Target, a vertebrate dynein light chain (possibly one domain of the full sequence): MTIHHTDMPEEMRVETMELCVTACEKFATNNESAAKMIKELMDKKFGSSWHVVIGEGFGFEVTHEVKNLLYMFFGGSLAVCVWKCS

Starting binder, a nanobody: QVQLQESGGGSVQAGGSLTLSCAASGYTDDIIDMGWFRQAPGKENEGVAAISNEGGVTTYADSVKGRFTISRDNAKDTVYLRMNSLKPEDTAIYYCASVELSKRTRRLRSYWGQGTQVTVSS

Computed backbone of the complex, before any changes:
Amino acid sequence: MTIHHTDMPEEMRVETMELCVTACEKFATNNESAAKMIKELMDKKFGSSWHVVIGEGFGFEVTHEVKNLLYMFFGGSLAVCVWKCS
Amino acid sequence: QVQLQESGGGSVQAGGSLTLSCAASGYTDDIIDMGWFRQAPGKENEGVAAISNEGGVTTYADSVKGRFTISRDNAKDTVYLRMNSLKPEDTAIYYCASVELSKRTRRLRSYWGQGTQVTVSS
């Protein structure tokens, strides 16, 4: 996985990336299940409400709380975007 | 308004080469990556290659590794996709895409070009 952008503090970034890798590996053929797992764990660890999208080649626009955004690639082509917005 | 203009598509015989380019203009915030996606008839959109705004980090789909190279001209906000050893299965509409980050408004947004056709004959 290659991180492309985050404004999270370093410890939070590491934990969040590990969750994303674990979920995407566990649900390699089911992006909805991977996104659900990431959201549930982020809500539990860092408070609600987190939002997750996973896919290739889709349009998006999101607004996020400061220090609560991670945007990364998994496997070279899969985009993973994780953000908090109450 | 952000615009992405693809060029370089066309028809080529199997084993041939093409280079696509994508010029970005009209952005008011940071473009954090640019990339190429493709859609063949009756198939879902798939990622092909992406490059960071710094130009040092590249990613490729497994199906194109070793044959395709993405690069970026930092002075012109232009990305290129050099496609070598083309196969009929590479036939698709190729789309340029970018992601813009606005720190001021805390916004992350994708932008898409209109696409350029690549056709590879056997």

Residues are numbered sequentially along each chain, so the nanobody numbers follow no antibody scheme. Dynein light chain is a small subunit of the dynein motor complex. Every structure and every effect on binding described here was computed by a structure prediction model; these are reasonable guesses, not measurements.

In the starting model, the nanobody lay across a mostly β-strand face of the target. Its CDR3 ran beside the target segment from Phe60 to His64, and the two backbones were hydrogen bonded: binder Arg106 with target His64, Leu108 with Val62, and Ser110 with Phe60. Between these pairings, binder Arg107 and Arg109 lay against target Glu61, and Arg109 formed a salt bridge with it. Leu108 sat on a greasy patch of target Phe60, Leu69 and Tyr71. CDR1 reached target His4 and Tyr71 through Asp33, CDR2 held the target loop at Gly76 through Thr59, and framework residues, Trp112 among them, covered the loop around Gly57.

### Trial 1: CDR3 positions 107 and 108

The entry for p.Arg107His + p.Leu108Ile listed its predicted effect on binding as strongly unfavorable, so the starting design remained the running best. Arg107 had lain against target Glu61, while Leu108 had filled the patch of Phe60, Leu69 and Tyr71 and paired through its backbone with Val62. The model could not place the mutant reliably, so its new contacts are unknown. One possible reason is that isoleucine, branched close to the backbone, filled the greasy patch less well than leucine. The two replacements came together, and their effects cannot be separated.

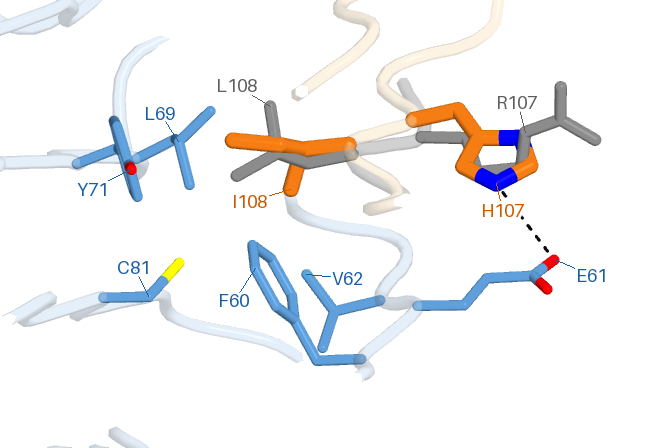
Close-up of p.Arg107His and p.Leu108Ile, with the old side chains in gray, the new ones in orange and the target's residues, including Glu61, Leu69 and Tyr71, in blue. Each close-up shows one of several predicted models, with close polar atoms joined by dashes; only those that persist from model to model count as bonds in the text.

### Trial 2: CDR3 position 110

With p.Ser110Gly included, the binder was expected to underperform the running best, which stayed as it was. Ser110 sat near the end of CDR3 and held target Phe60 in two ways: its backbone paired with the Phe60 backbone, and its side chain made another hydrogen bond to that same backbone. Glycine has no side chain, so it could not make the second bond. That loss probably contributed, although the mutant had no trustworthy pose in which to check the remaining contacts.

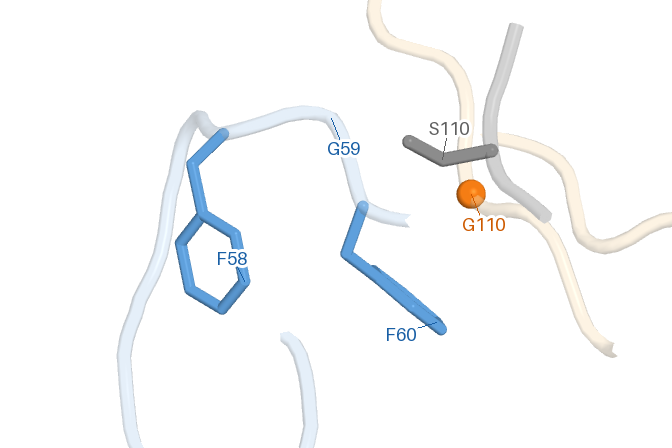
Close-up of p.Ser110Gly, with target residues Phe58, Gly59 and Phe60.

### Trial 3: CDR1 position 33 with CDR3 position 110

Carrying p.Asp33Thr + p.Ser110Gly, the binder was probably weaker than the running best, by the model's estimate, and neither replacement was kept. Asp33 had packed against target His4 and hydrogen bonded to Tyr71. Thr33 made only slight contact with Ile3, Tyr71 and Phe73. At position 110, glycine kept the backbone pairing with Phe60 but lost the side-chain hydrogen bond, as its chemistry requires. The serine-to-glycine change had already been predicted to be harmful alone, so the separate contribution of Thr33 remains uncertain.

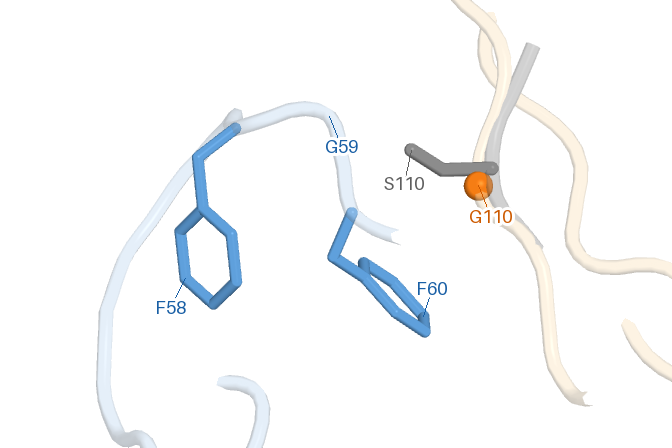
Close-up of p.Ser110Gly from this double mutant, with target residues Phe58, Gly59 and Phe60.

### Trial 4: CDR3 positions 106 and 110

Assessed: p.Arg106Lys + p.Ser110Phe; the binder was predicted to underperform the running best by a large margin, and the starting design was retained. Arg106 had packed along target Thr63, His64 and Val66, paired with the His64 backbone and added a side-chain hydrogen bond to that backbone. Ser110 had its two hydrogen bonds to Phe60. No dependable pose emerged for the mutant. Phenylalanine cannot replace the serine side chain's hydrogen bond and is much bulkier, which may have mattered, but lysine arrived at the same time and could share the blame.

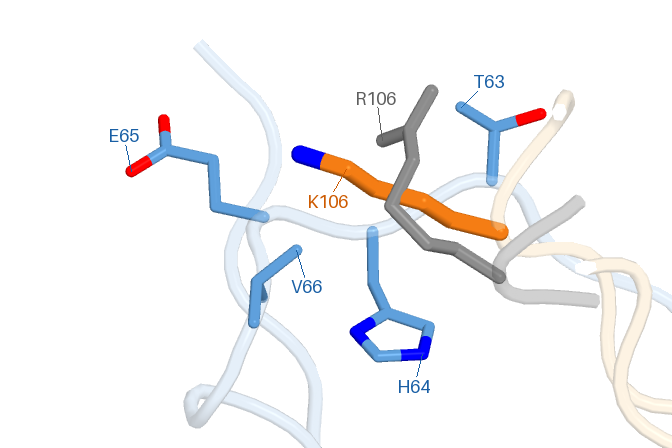
Close-up of p.Arg106Lys, with target residues Thr63, His64, Glu65 and Val66.

### Trial 5: CDR3 position 109

The entry for p.Arg109Phe listed its modelled effect on binding as unfavorable, and by a wide margin; the running best did not change. Arg109 had packed against target Glu61 and formed a salt bridge with its negative charge. Phenylalanine is uncharged and could not form that bridge, the likeliest reason for the drop. The mutant's own contacts could not be read, because its predicted pose was unreliable.

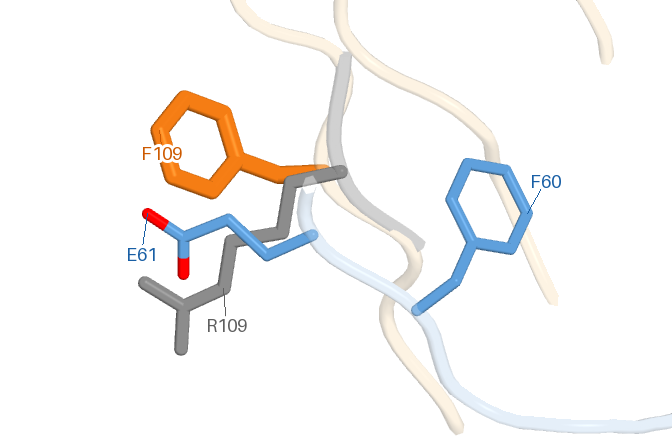
Close-up of p.Arg109Phe, laid onto the earlier design's pose, with target residues Phe60 and Glu61.

### Trial 6: CDR2 positions 52 and 57

With p.Ser52Phe + p.Val57Ile in place, the binder was expected to fall far short of the running best, and both replacements were dropped. Ser52 and Val57 had been only lightly involved, the first brushing target His4 and the second Thr2. The mutant gave no pose worth interpreting. Phenylalanine is far larger than serine and may have crowded this close-fitting region, whereas valine to isoleucine is a small step. Still, the pair was tested as a unit, so the cause was not isolated.

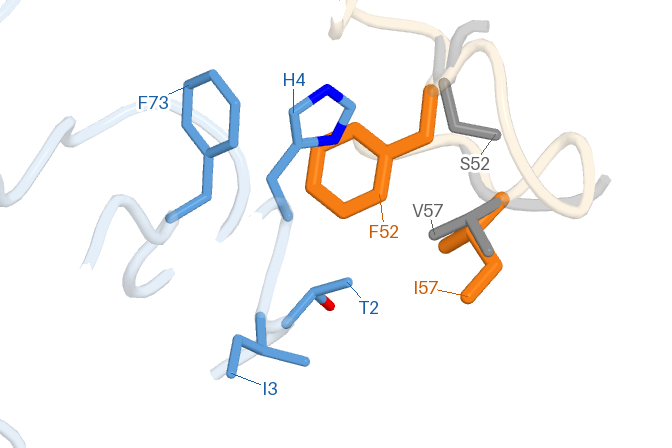
Close-up of p.Ser52Phe and p.Val57Ile, laid onto the earlier design's pose, with target residues Thr2, Ile3, His4 and Phe73.

### Trial 7: CDR2 position 59 with CDR3 position 109

Carrying p.Thr59Gly + p.Arg109Tyr, the binder was probably much weaker than the running best, according to the prediction, and the starting design stood. Thr59 had packed on target Gly76 and hydrogen bonded to its backbone through the side chain; Arg109 had its salt bridge with Glu61. Glycine removed the group that made the first bond, and tyrosine lacked the positive charge needed for the second. Either loss could have hurt, and without a reliable pose the two could not be weighed against each other.

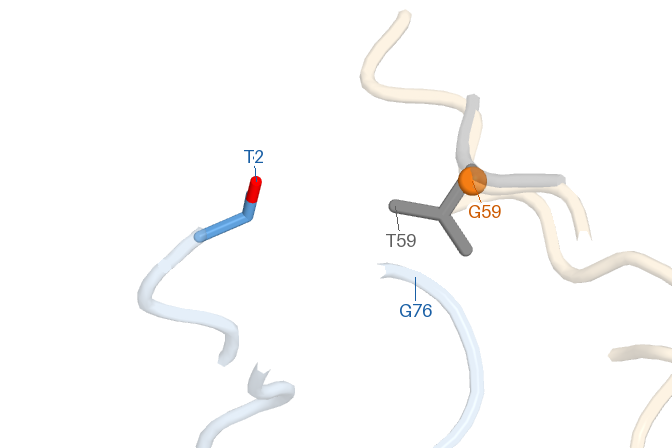
Close-up of p.Thr59Gly, laid onto the earlier design's pose, with target residues Thr2 and Gly76.

### Trial 8: CDR1 position 33 with CDR3 position 106

Assessed: p.Asp33His + p.Arg106Ser; the binder was predicted to outperform the running best, and it became the new one. His33 packed on target Tyr71 and Phe73 and hydrogen bonded to His4, where Asp33 had packed on His4 and bonded to Tyr71. Ser106 kept the backbone pairing with His64 and packed on it, but gave up arginine's contacts with Thr63 and Val66. Elsewhere, binder Asn45 now packed on Gly57, and Ser52 and Thr59 on His4, while Leu108 lost its contact with Tyr71. Histidine's aromatic ring plausibly suited the aromatic pair beneath it, though the gain belongs to the two replacements jointly.

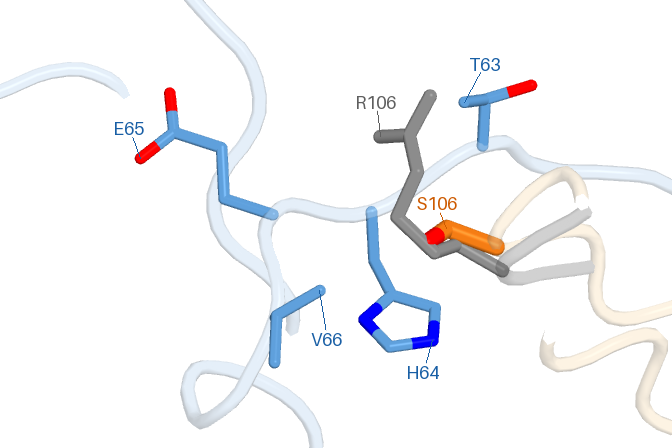
Close-up of p.Arg106Ser, with target residues Thr63, His64, Glu65 and Val66.

### Trial 9: CDR3 position 109

The entry for p.Arg109Lys listed its predicted effect on binding as favorable, and lysine was carried forward. Lys109 did what Arg109 had done, packing on target Glu61 and forming a salt bridge with it. Both side chains are positively charged, which fits the preserved contact. Why lysine should have been better, rather than merely equal, the contacts do not show.

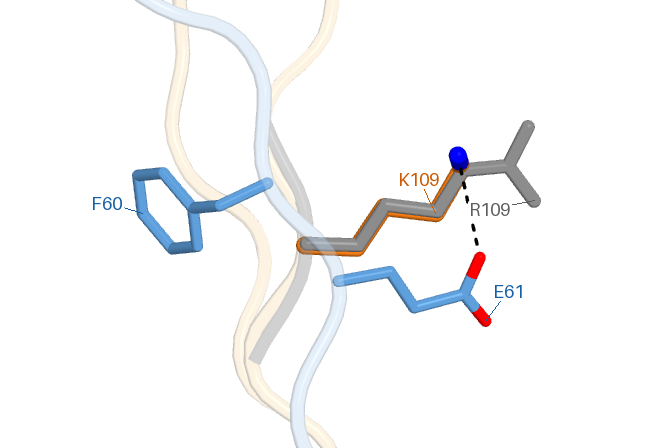
Close-up of p.Arg109Lys, with target residues Phe60 and Glu61.

### Trial 10: CDR2 position 57 with CDR3 position 110

With p.Val57Asn + p.Ser110Val included, the binder was expected to underperform the running best heavily, so the design from the previous trial was kept. Val57 had packed on target Thr2, and Ser110 had both hydrogen bonds to Phe60. Valine cannot make the serine side chain's bond, a probable part of the loss. Asparagine also put a polar group where a greasy one had been, and the lack of a reliable pose left the shares undecided.

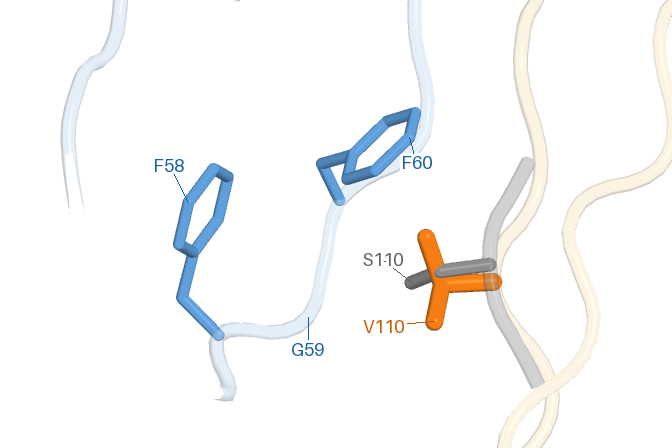
Close-up of p.Ser110Val, laid onto the earlier design's pose, with target residues Phe58, Gly59 and Phe60.

### Trial 11: CDR2 position 58

Carrying p.Thr58Pro, the binder was probably weaker than the running best, in the model's estimate, and threonine was retained. Thr58 had only grazed target Thr2, and Pro58 held no steady contact with the target at all. The more telling change was next door, where Thr59 lost its packing on Phe73. Proline restricts the backbone, so it may have disturbed its neighbor rather than forfeited much contact of its own.

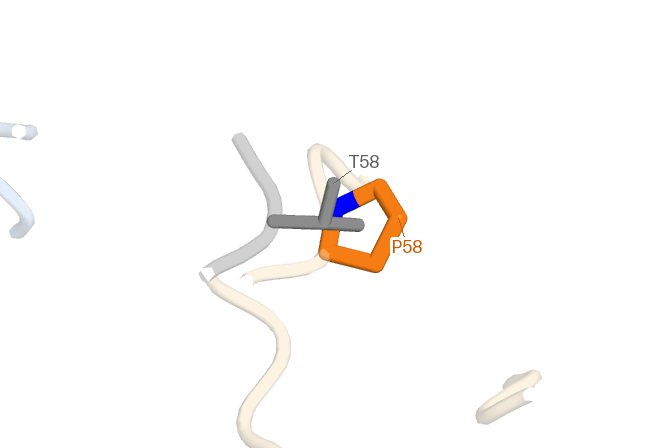
Close-up of p.Thr58Pro, with no target residue close enough to be drawn.

### Trial 12: CDR2 position 50

Assessed: p.Ala50Phe; the binder was predicted to underperform the running best, and alanine stayed. Ala50 packed on target Phe73, and so did Phe50, so the listed contacts do not explain the result. Phenylalanine is much the larger side chain, and a poor fit in limited space is a reasonable but unproven explanation.

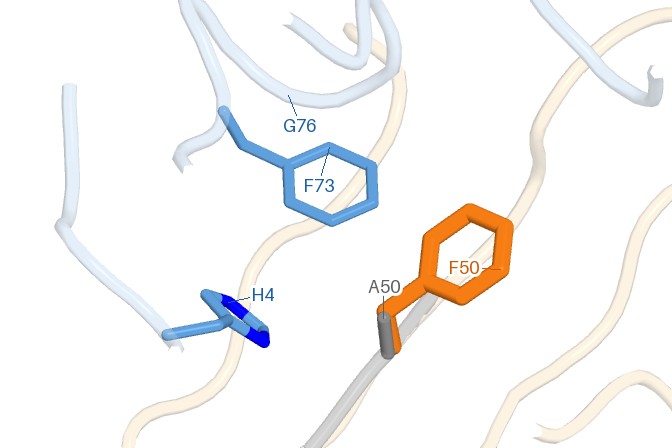
Close-up of p.Ala50Phe, with target residues His4, Phe73 and Gly76.

### Trial 13: CDR3 positions 101 and 107

The entry for p.Leu101Asn + p.Arg107Ser listed its computed effect on binding as favorable, and this mutant became the running best. Asn101 packed on target His5 as Leu101 had. Arg107 had by then been packing on Glu61 and sharing a salt bridge with it; Ser107 only skimmed Val62, Thr63 and His64, and Lys109 lost its salt bridge too. In return, His33 gained packing on Ile3 and a hydrogen bond to Tyr71, and the backbone of Ser106 gained another hydrogen bond to His64. These gains may have outweighed the lost charge contacts, but which replacement brought them is unknown.

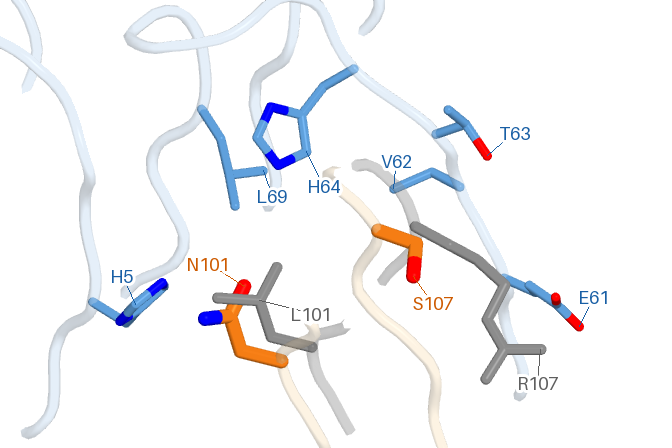
Close-up of p.Leu101Asn and p.Arg107Ser, with target residues His5, Glu61, Val62, Thr63, His64 and Leu69.

### Trial 14: CDR3 position 106

With p.Ser106Asp included, the binder was expected to track the running best closely, and serine was kept. Asp106 preserved the backbone-to-backbone pairing with target His64 but lost the additional backbone hydrogen bond and the packing on that residue. The near-equal prediction suggests that the shared pairing mattered more than the side chain here.

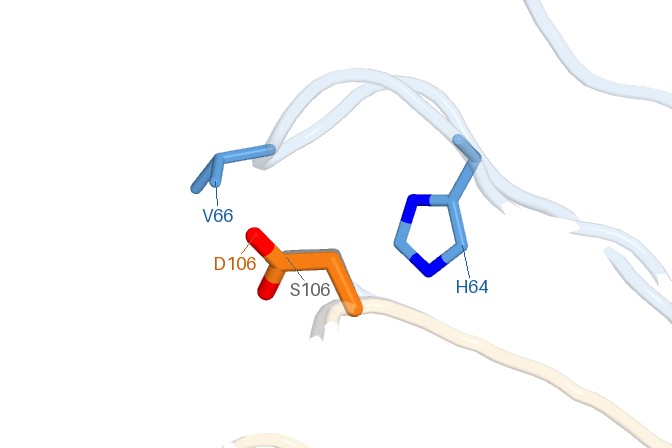
Close-up of p.Ser106Asp, with target residues His64 and Val66.

### Trial 15: CDR2 position 59 with CDR3 position 106

Carrying p.Thr59Ser + p.Ser106Tyr, the binder was probably no different from the running best, as far as the model could tell, and neither replacement was adopted. Ser59 kept the side-chain hydrogen bond to the Gly76 backbone and the packing on Gly76, but lost threonine's contacts with Ile3 and Phe73. Tyr106 kept both hydrogen bonds and the packing at His64, and added contact with Val66. Binder Val57 also gained packing on Thr2. Small gains and losses may have cancelled out, though a joint test cannot confirm it.

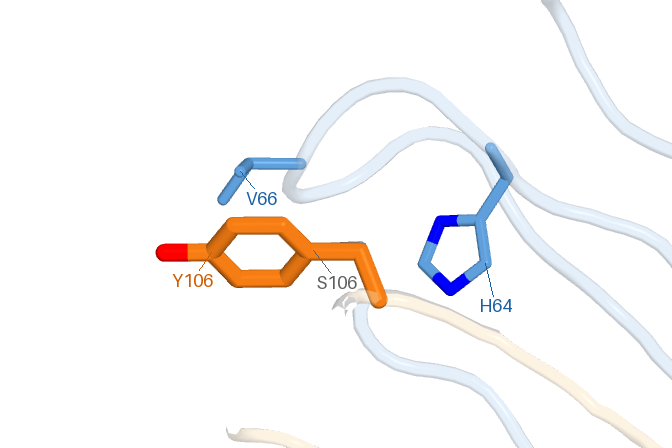
Close-up of p.Ser106Tyr, with target residues His64 and Val66.

### Trial 16: CDR2 position 52

Assessed: p.Ser52Arg; the binder was predicted to underperform the running best, and serine remained. Both Ser52 and Arg52 packed on target Ile3. With arginine, Lys109 regained its salt bridge with Glu61, but His33 lost its hydrogen bond to Tyr71, and Ser106 lost the extra backbone bond to His64. A long, charged side chain beside greasy Ile3 was perhaps a poor match, and the recovered salt bridge did not make up for the other changes.

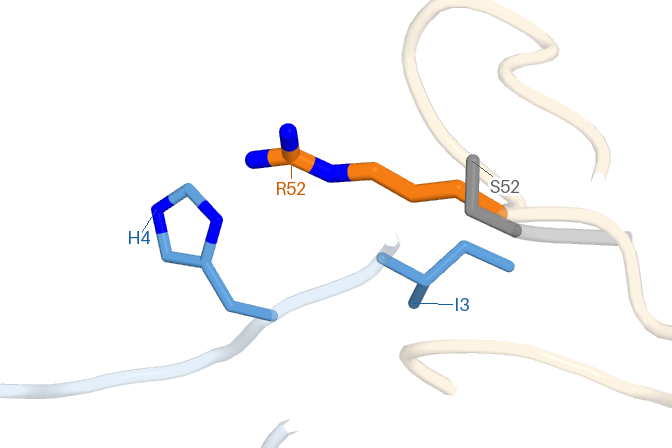
Close-up of p.Ser52Arg, with target residues Ile3 and His4.

### The final design

The overall best was the mutant from Trial 13, which carried p.Asp33His + p.Leu101Asn + p.Arg106Ser + p.Arg107Ser + p.Arg109Lys relative to the start. It was predicted to bind far better than the starting design, with a confidently modelled interface.

Final binder: QVQLQESGGGSVQAGGSLTLSCAASGYTDDIIHMGWFRQAPGKENEGVAAISNEGGVTTYADSVKGRFTISRDNAKDTVYLRMNSLKPEDTAIYYCASVENSKRTSSLKSYWGQGTQVTVSS

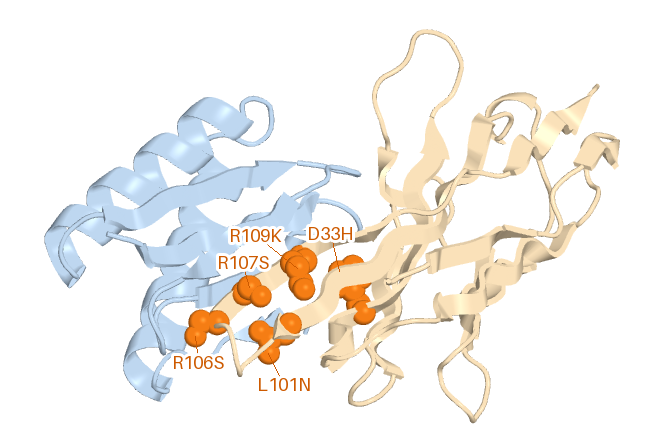
The whole final complex, with the target in pale blue, the binder in pale orange and the side chains that differ from the start shown as orange spheres.

### What this target wants from a binder

The predictions favor a CDR3 that pairs with the target backbone from Phe60 to His64. Position 110 carries much of this: serine bonds to Phe60 through both backbone and side chain, and glycine was predicted to be worse even alone. Phenylalanine and valine also fared badly, though only in company. Position 108 is best left as leucine, which covers Phe60, Leu69 and Tyr71; isoleucine was tried only alongside another change.

Position 109, facing Glu61, favors a positive charge. Lysine was preferred to arginine, phenylalanine did badly alone, and tyrosine did badly in a pair. A lasting salt bridge is not essential, since the final model lacks one. Position 106 is more forgiving: serine, aspartate and tyrosine all kept the backbone pairing with His64, and lysine failed only in a pair. Serine at 107 and asparagine at 101 are supported jointly, not individually.

In CDR1, histidine at 33 suits Tyr71 and Phe73, although its benefit was never separated from that of Ser106. In CDR2, position 59 favors a small side chain with a hydroxyl that can bond to the Gly76 backbone. Around it, the predictions favor restraint: alanine at 50, serine at 52 and threonine at 58, avoiding bulk, long charged chains and proline respectively. Valine at 57 is a sensible default, but its alternatives were tested only in pairs.